Engineer: How can a helical minibinder cover a surface where exposed aromatic rings sit among charged side chains? The target is the Mos1 transposase HTH domain-containing protein from Trichuris suis.

Target sequence: MENRVDVRFQQRAVIKFLFHEGVSSDEIHRRLLEVYKDDALSYPRVKFWIAEFRRGRESICDEPRSGRPIEAASNENVAAMNKMVLENRRIAIAEIMARTKLSCGTVESILRDHLRL

Starting binder: SSSSSPSSARLLAIARAMKDRFLRQLERLAGGDDADKIDFFLEQYDAVERASDDEVEEKLVEFFEIYEDILEVLEERRAQ

Predicted complex (target, then binder):
């Protein structure tokens, strides 16, 4: 559970290497499943990153948050929550908010208006 | 309401509402070479719509993760 961000970037490196060896997307995904089990990137994500490396992408790790402060302000509290959600792959309202940049009120409105809750 | 199970119907409604918002964000960032990313995003949304009741939650997580991957690439390129 911890270090899922690191495992994600490890897999991008593996995808890049195997792609340049000429390994098919199906076989790359199959190998990731063998090694990473439940932490393996899904097949659509494997295909996405293969397409990016085919276009000449060099970078494996380029978190937009290398410059994002995690520290003490109201926006900083949102950023810290976002980091926590990126380290967890469960579906939750907080995770949806952090991943999508939607406010809590927006997510609650979606639940209320579309799910009759 | 939906003809699928109540929890699947709830997850599908979330996916529909967020698809429109996500699509607008991607279109704001996308350049001329990004049509395939938009198509791929829509394909992953369609996979949520077609998911069986026991797959829909997994497909929704994949949809969010695909959106994040696309967004990362578009934001990175725009910063360059």
């Amino acid at each position: 559970m911890e270090n899922r961000v690191d495992v994600r970037f490890q897999q991008r490196a593996v995808i890049k290497f195997l792609f340049h060896e000429g390994v098919s997307s199906d076989e790359i995904h199959r190998r990731l499943l063998e090694v990473y089990k439940d932490d393996a990137l899904s097949y659509p994500r494997v295909k996405f990153w293969i397409a990016e490396f085919r276009r000449g992408r060099e970078s494996i790790c380029d978190e937009p948050r290398s410059g994002r402060p995690i520290e003490a302000a109201s926006n900083e509290n949102v950023a810290a929550m976002n980091k926590m959600v990126l380290e967890n792959r469960r579906i939750a309202i907080a995770e949806i908010m952090a991943r999508t940049k939607l406010s809590c009120g927006t997510v609650e409105s979606i639940l209320r208006d579309h799910l009759r809750l | 309401s939906s003809s699928s199970s109540p929890s699947s119907a709830r997850l599908l409604a979330i996916a529909r509402a967020m698809k429109d918002r996500f699509l607008r964000q991607l279109e704001r960032l996308a350049g001329g070479d990004d049509a395939d990313k938009i198509d791929f995003f829509l394909e992953q949304y369609d996979a949520v719509e077609r998911a069986s009741d026991d797959e829909v939650e997994e497909k929704l997580v994949e949809f969010f993760e695909i959106y994040e991957d696309i967004l990362e690439v578009l934001e990175e390129r725009r910063a360059q």

Analyst: It has to bury the rings without leaving nearby charges unpaired. Every structure and outcome here is a model's prediction, untested by experiment.

Engineer: What happens with binder edits F to Y at position 22 and I to E at position 66?

Analyst: Predicted affinity falls, and no reliable pose emerges. Originally, F22 in helix 1 touches target T100, and I66 in helix 3 rests on target P44 and R45. A charge beside proline may be costly, but either edit could be responsible.

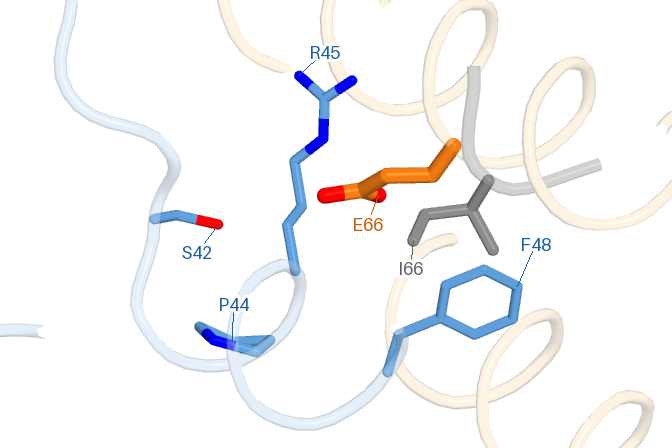
I to E at position 66 near target P44 and R45, with old side chains gray, new ones orange and target residues blue. Throughout, dashed lines are the polar contacts of just the one model drawn; only those that persist from model to model count as bonds in the text.

Engineer: And I to V at position 66, with E to V at position 68?

Analyst: Predicted affinity rises, so both edits are kept. The smaller V66 holds target P44 but leaves R45, while position 68 trades its salt bridge with target R99 for a graze of I110. The binder shifts, bringing its F40 against target K47. Neither edit earns the credit alone.

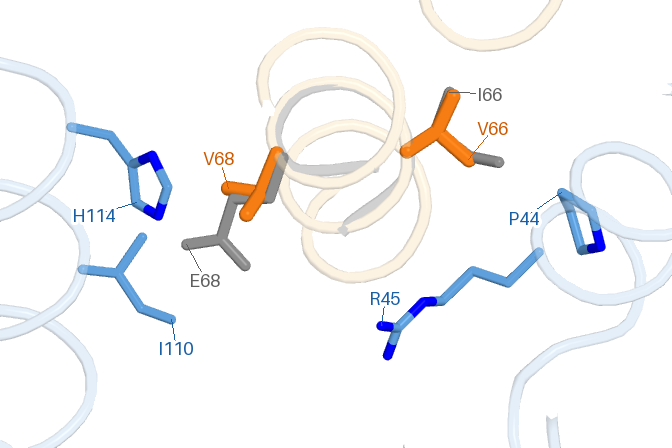
I to V at position 66 and E to V at position 68, with target P44, R45 and I110.

Engineer: What about E to N at position 62 and D to Q at position 69?

Analyst: Predicted affinity is far lower, with no dependable pose. Binder E62 lies against target S42 and P44. Binder D69 pairs with target R12 and R45, touches F48 and hydrogen-bonds to W49. Neutral amides cannot form salt bridges, which may explain the loss.

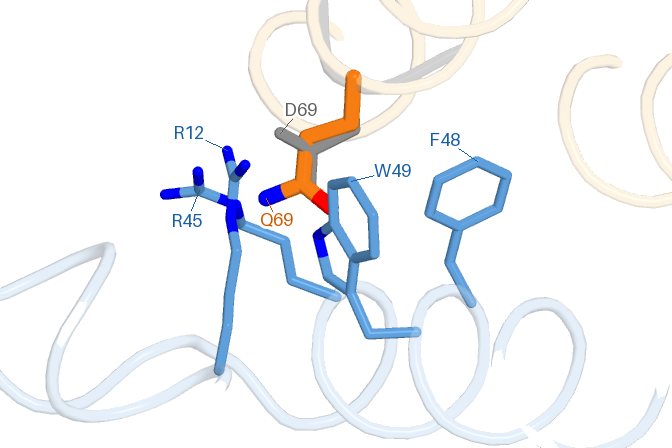
D to Q at position 69, with target R12, R45, F48 and W49.

Engineer: How does L to E at position 71 fare?

Analyst: Predicted affinity is lower. Neither side chain at this helix 3 position steadily touches the target. The pose shifts and binder E76 gains target D62 as a packing neighbor, but the contacts offer no clear explanation.

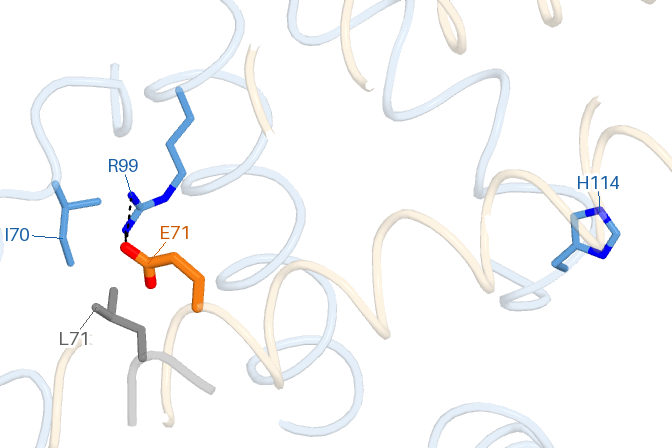
L to E at position 71, with target I70, R99 and H114.

Engineer: Take R to M at position 21 and D to K at position 36.

Analyst: Predicted affinity falls sharply. Position 21 has no steady contact either way. In helix 2, D36 only brushes target R55, whereas K36 lies against it in a shifted pose. Bringing two positive groups together could contribute.

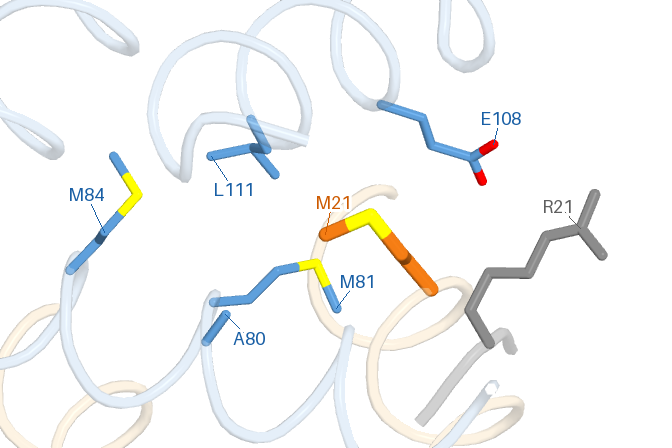
R to M at position 21, with target A80, M81 and M84.

Engineer: What of K to R at position 37 and I to V at position 70?

Analyst: Predicted affinity is higher, and this becomes the best design so far. Binder R37 preserves the salt bridge to target E52 and adds packing against R55, plausibly because flat guanidinium groups can stack despite like charges. Binder V70 stays on target F48, and a shift brings binder M18 onto target I110. The two edits' shares are unresolved.

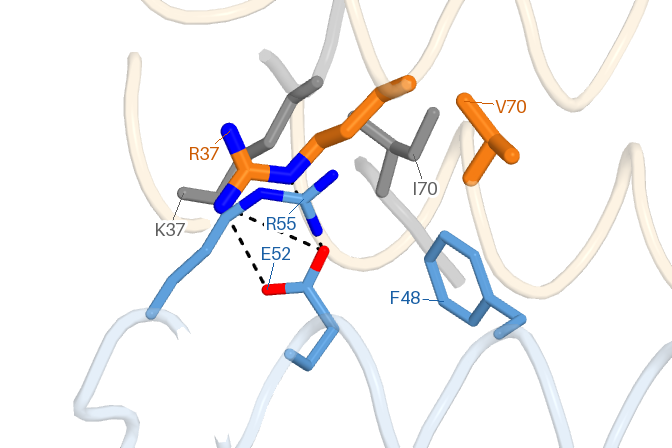
K to R at position 37 and I to V at position 70, with target F48, E52 and R55.

Engineer: And R to Y at position 10, with E to K at position 72?

Analyst: Predicted affinity falls steeply, and the placement becomes uncertain. Binder R10 hardly reaches target H114, but binder E72 forms a salt bridge with target R12. Lysine would turn that attraction into repulsion, making it the likelier cause.

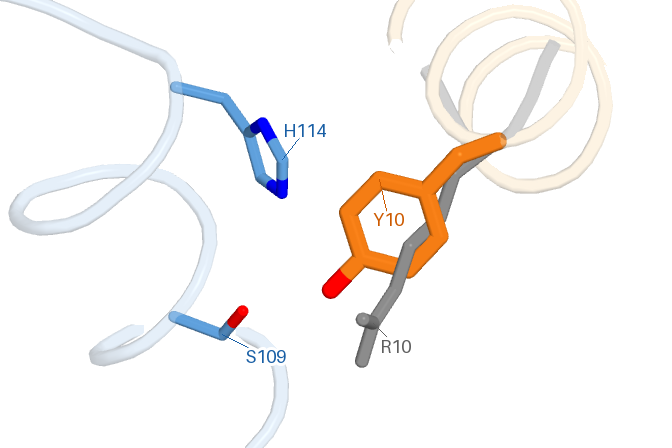
R to Y at position 10, with target S109 and H114.

Engineer: How about E to D at position 57 and D to R at position 69?

Analyst: Predicted affinity is much lower, without a trustworthy pose. Binder E57 touches target H114, and shortening it might matter. More suspect is an arginine at 69, where aspartate pairs with target R12 and R45.

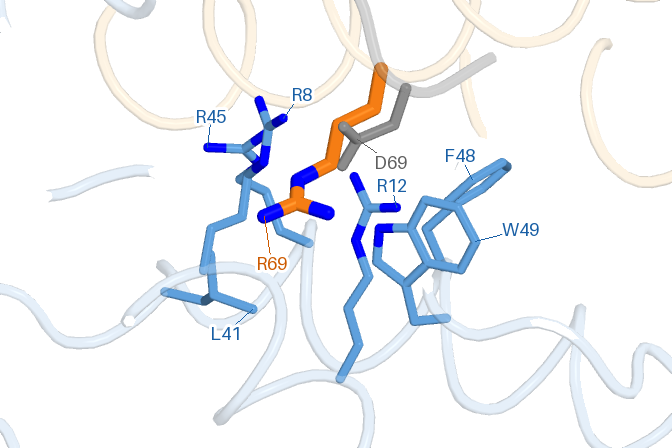
D to R at position 69, with target R12, R45, F48 and W49.

Engineer: Consider F to I at position 64 and E to D at position 65.

Analyst: There is a large fall in predicted affinity. Binder F64 rests on target M97, a contact I64 loses. Binder D65 gains a salt bridge with target R45 but lacks glutamate's hydrogen bond to S42. As the pose shifts, binder M18 also leaves target I110. The new ion pair apparently cannot compensate.

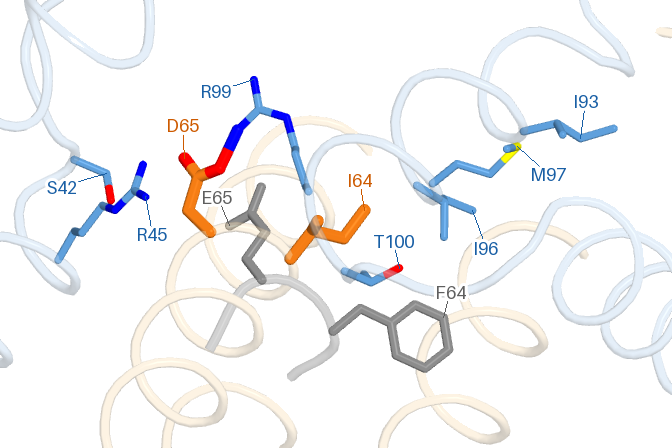
F to I at position 64 and E to D at position 65, with target S42, R45 and M97.

Engineer: What follows from E to Y at position 65 and E to R at position 76?

Analyst: Predicted affinity falls a long way, and no convincing pose remains. The edits remove binder E65, which hydrogen-bonds to target S42, and binder E76, which pairs with target R57. Either tyrosine's bulk or the reversed charge could be at fault.

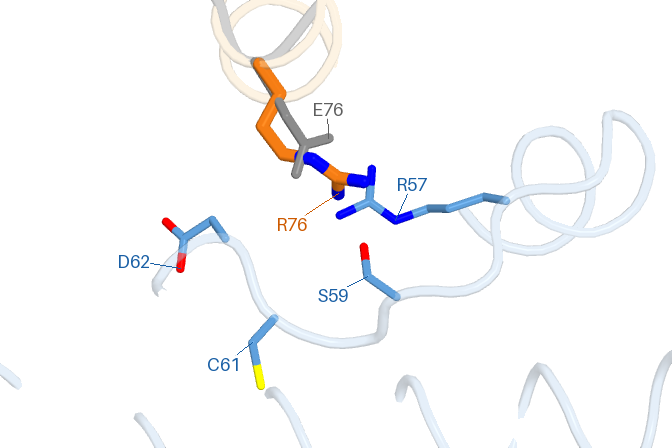
E to R at position 76, with target R57 and D62.

Engineer: And R to I at position 37, with V to T at position 61?

Analyst: Predicted affinity is far lower. Binder I37 touches target F48 in place of E52 and R55, and the more polar T61 loses valine's contact with target L115. Binder R77 picks up target E52 in the shifted pose, seemingly a poor substitute.

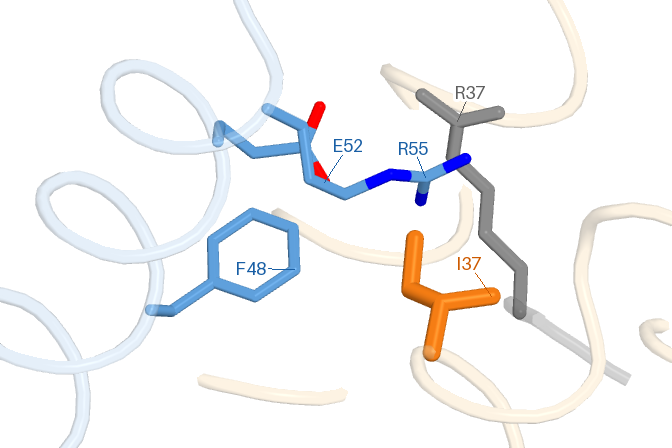
R to I at position 37, with target F48, E52 and R55.

Engineer: What does E to D at position 72 do?

Analyst: Predicted affinity falls substantially. Binder D72 keeps both the salt bridge to target R12 and the contact with target D62, yet the pose shifts and binder M18 leaves target I110. Perhaps the shorter side chain holds its partner only by pulling the binder out of position.

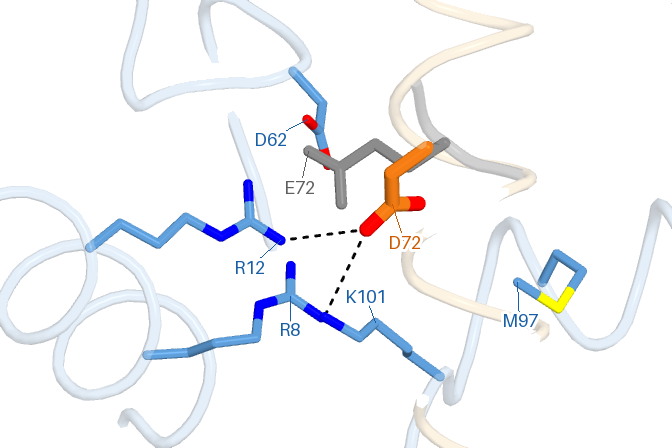
E to D at position 72, with target R12 and D62.

Engineer: How about I to E at position 14?

Analyst: Predicted affinity rises, and the edit carries forward. Binder I14 sits on target I110, while E14 lies near the like-charged target E87, which hardly explains a gain. Helix 1 resettles, though: its L11 meets target N88, and its M18 leaves I110 for A80 and M81. That repacking may help.

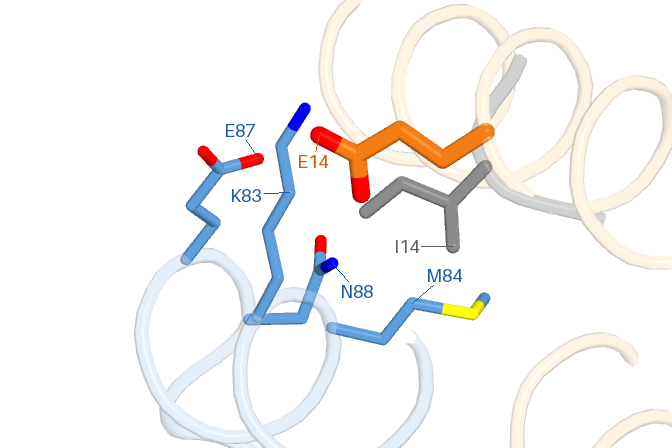
I to E at position 14, with target M84, E87 and N88.

Engineer: And M to F at position 18, with D to K at position 69?

Analyst: Predicted affinity is much lower, and the pose is unreliable. Binder M18 nestles among target A80, M81 and M84, where a rigid ring may not fit. Lysine at 69 cannot replace aspartate's pairing with target R45. Every replacement of D69 fares badly, though always alongside another edit.

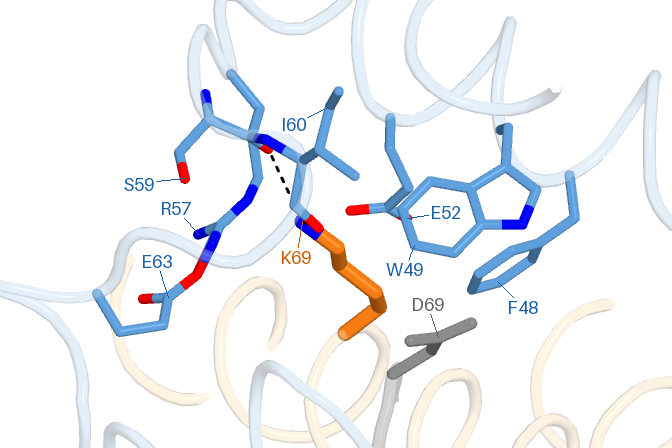
D to K at position 69, with target F48, W49 and E52.

Engineer: What about E to F at position 62?

Analyst: Predicted affinity falls sharply. Binder F62 still touches target S42 and P44, but glutamate's salt bridge to target R99 is gone and the binder adopts a different pose. Together with the asparagine variant, this suggests that the charge matters.

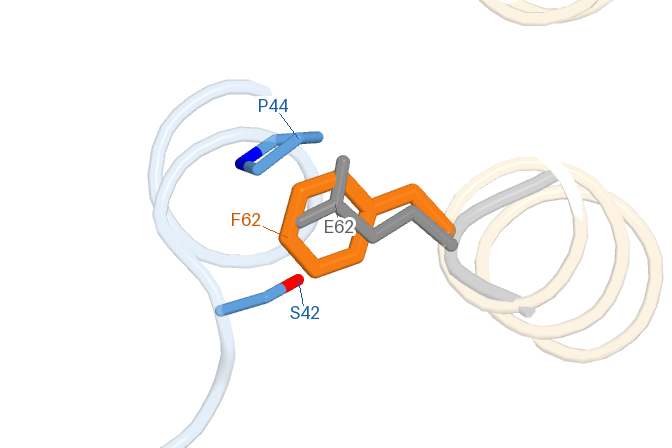
E to F at position 62, with target S42 and P44.

Engineer: And S to P at position 2?

Analyst: Predicted affinity is about the same, so the edit is not kept. Neither residue in this terminal loop makes lasting contact with the target.

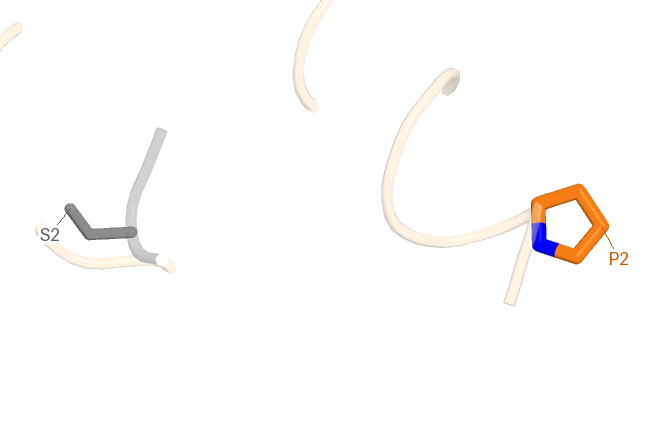
S to P at position 2, with no target residue close enough to draw.

Engineer: How does E to K at position 58 fare?

Analyst: Predicted affinity barely changes, and E58 stays. Lysine gives up this helix 3 residue's salt bridge with target R99. That pairing seems dispensable, perhaps because binder E62 also engages R99.

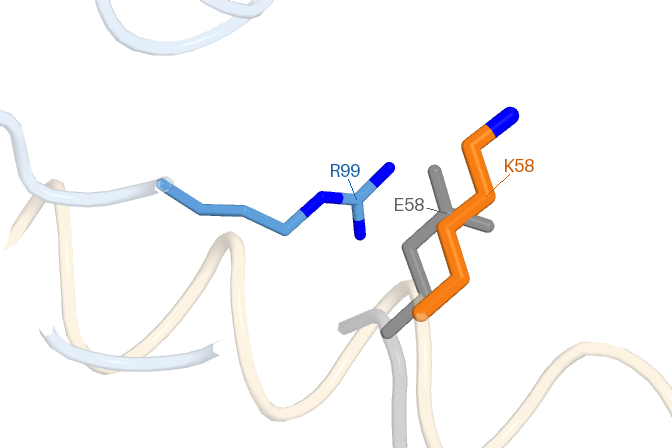
E to K at position 58, with target R99.

Engineer: What happens with E to L at position 14?

Analyst: Predicted affinity holds roughly level, so E14 remains. Binder L14 escapes target E87 and touches L111, while binder M18 loses target A80, M81 and M84. Helix 1 appears to have comparable alternative placements, so neither the glutamate's charge nor those M18 contacts look essential.

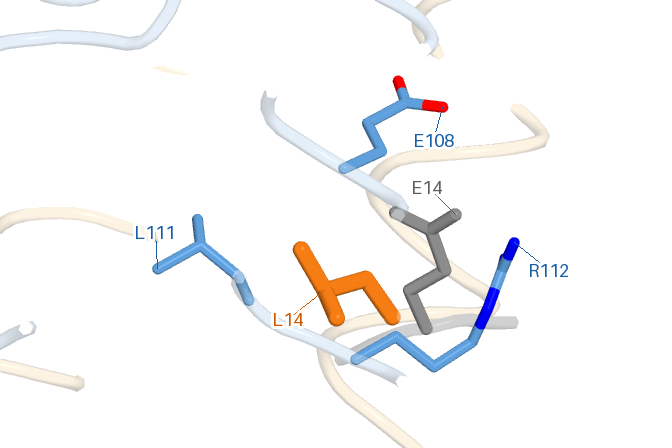
E to L at position 14, with target E108, L111 and R112.

Engineer: Which design is best overall?

Analyst: The one carrying E14, R37, V66, V68 and V70. Its predicted affinity is far higher than the starting binder's, and its interface is confidently modelled.

Its sequence: SSSSSPSSARLLAEARAMKDRFLRQLERLAGGDDADRIDFFLEQYDAVERASDDEVEEKLVEFFEVYVDVLEVLEERRAQ

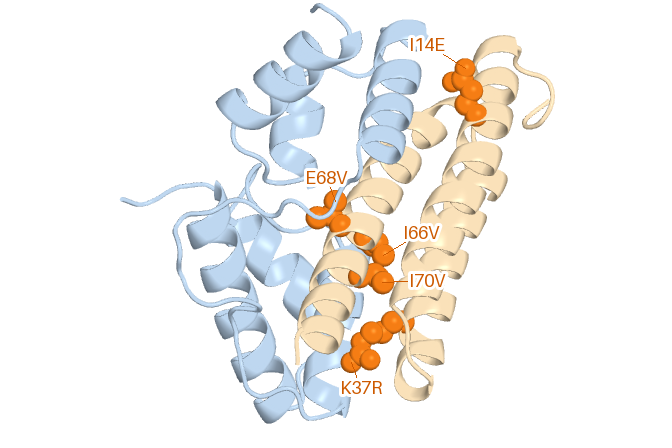
The whole final complex, with the target pale blue, the binder pale orange and the side chains changed from the start as orange spheres.

Engineer: What does this target want from a binder?

Analyst: The predictions favor an acidic helix 3: binder E62 at target R99, E65 at S42, D69 at R45 and W49, E72 at R12, and E76 at R57. Single edits support E62 and E72, while the others rest on paired edits.

They also favor nonpolar cover, with binder F40, V66, V70 and V73 over the target's P44, F48 and W49 patch, and binder F64 against target methionines. Binder R37 suits target E52 and R55. Positions 2 and 58 look tolerant, and 14 takes glutamate or leucine.

The predictions argue against neutralizing or reversing the central acids, shortening E72, or putting glutamate at 71, even though that position makes no steady contact with the target.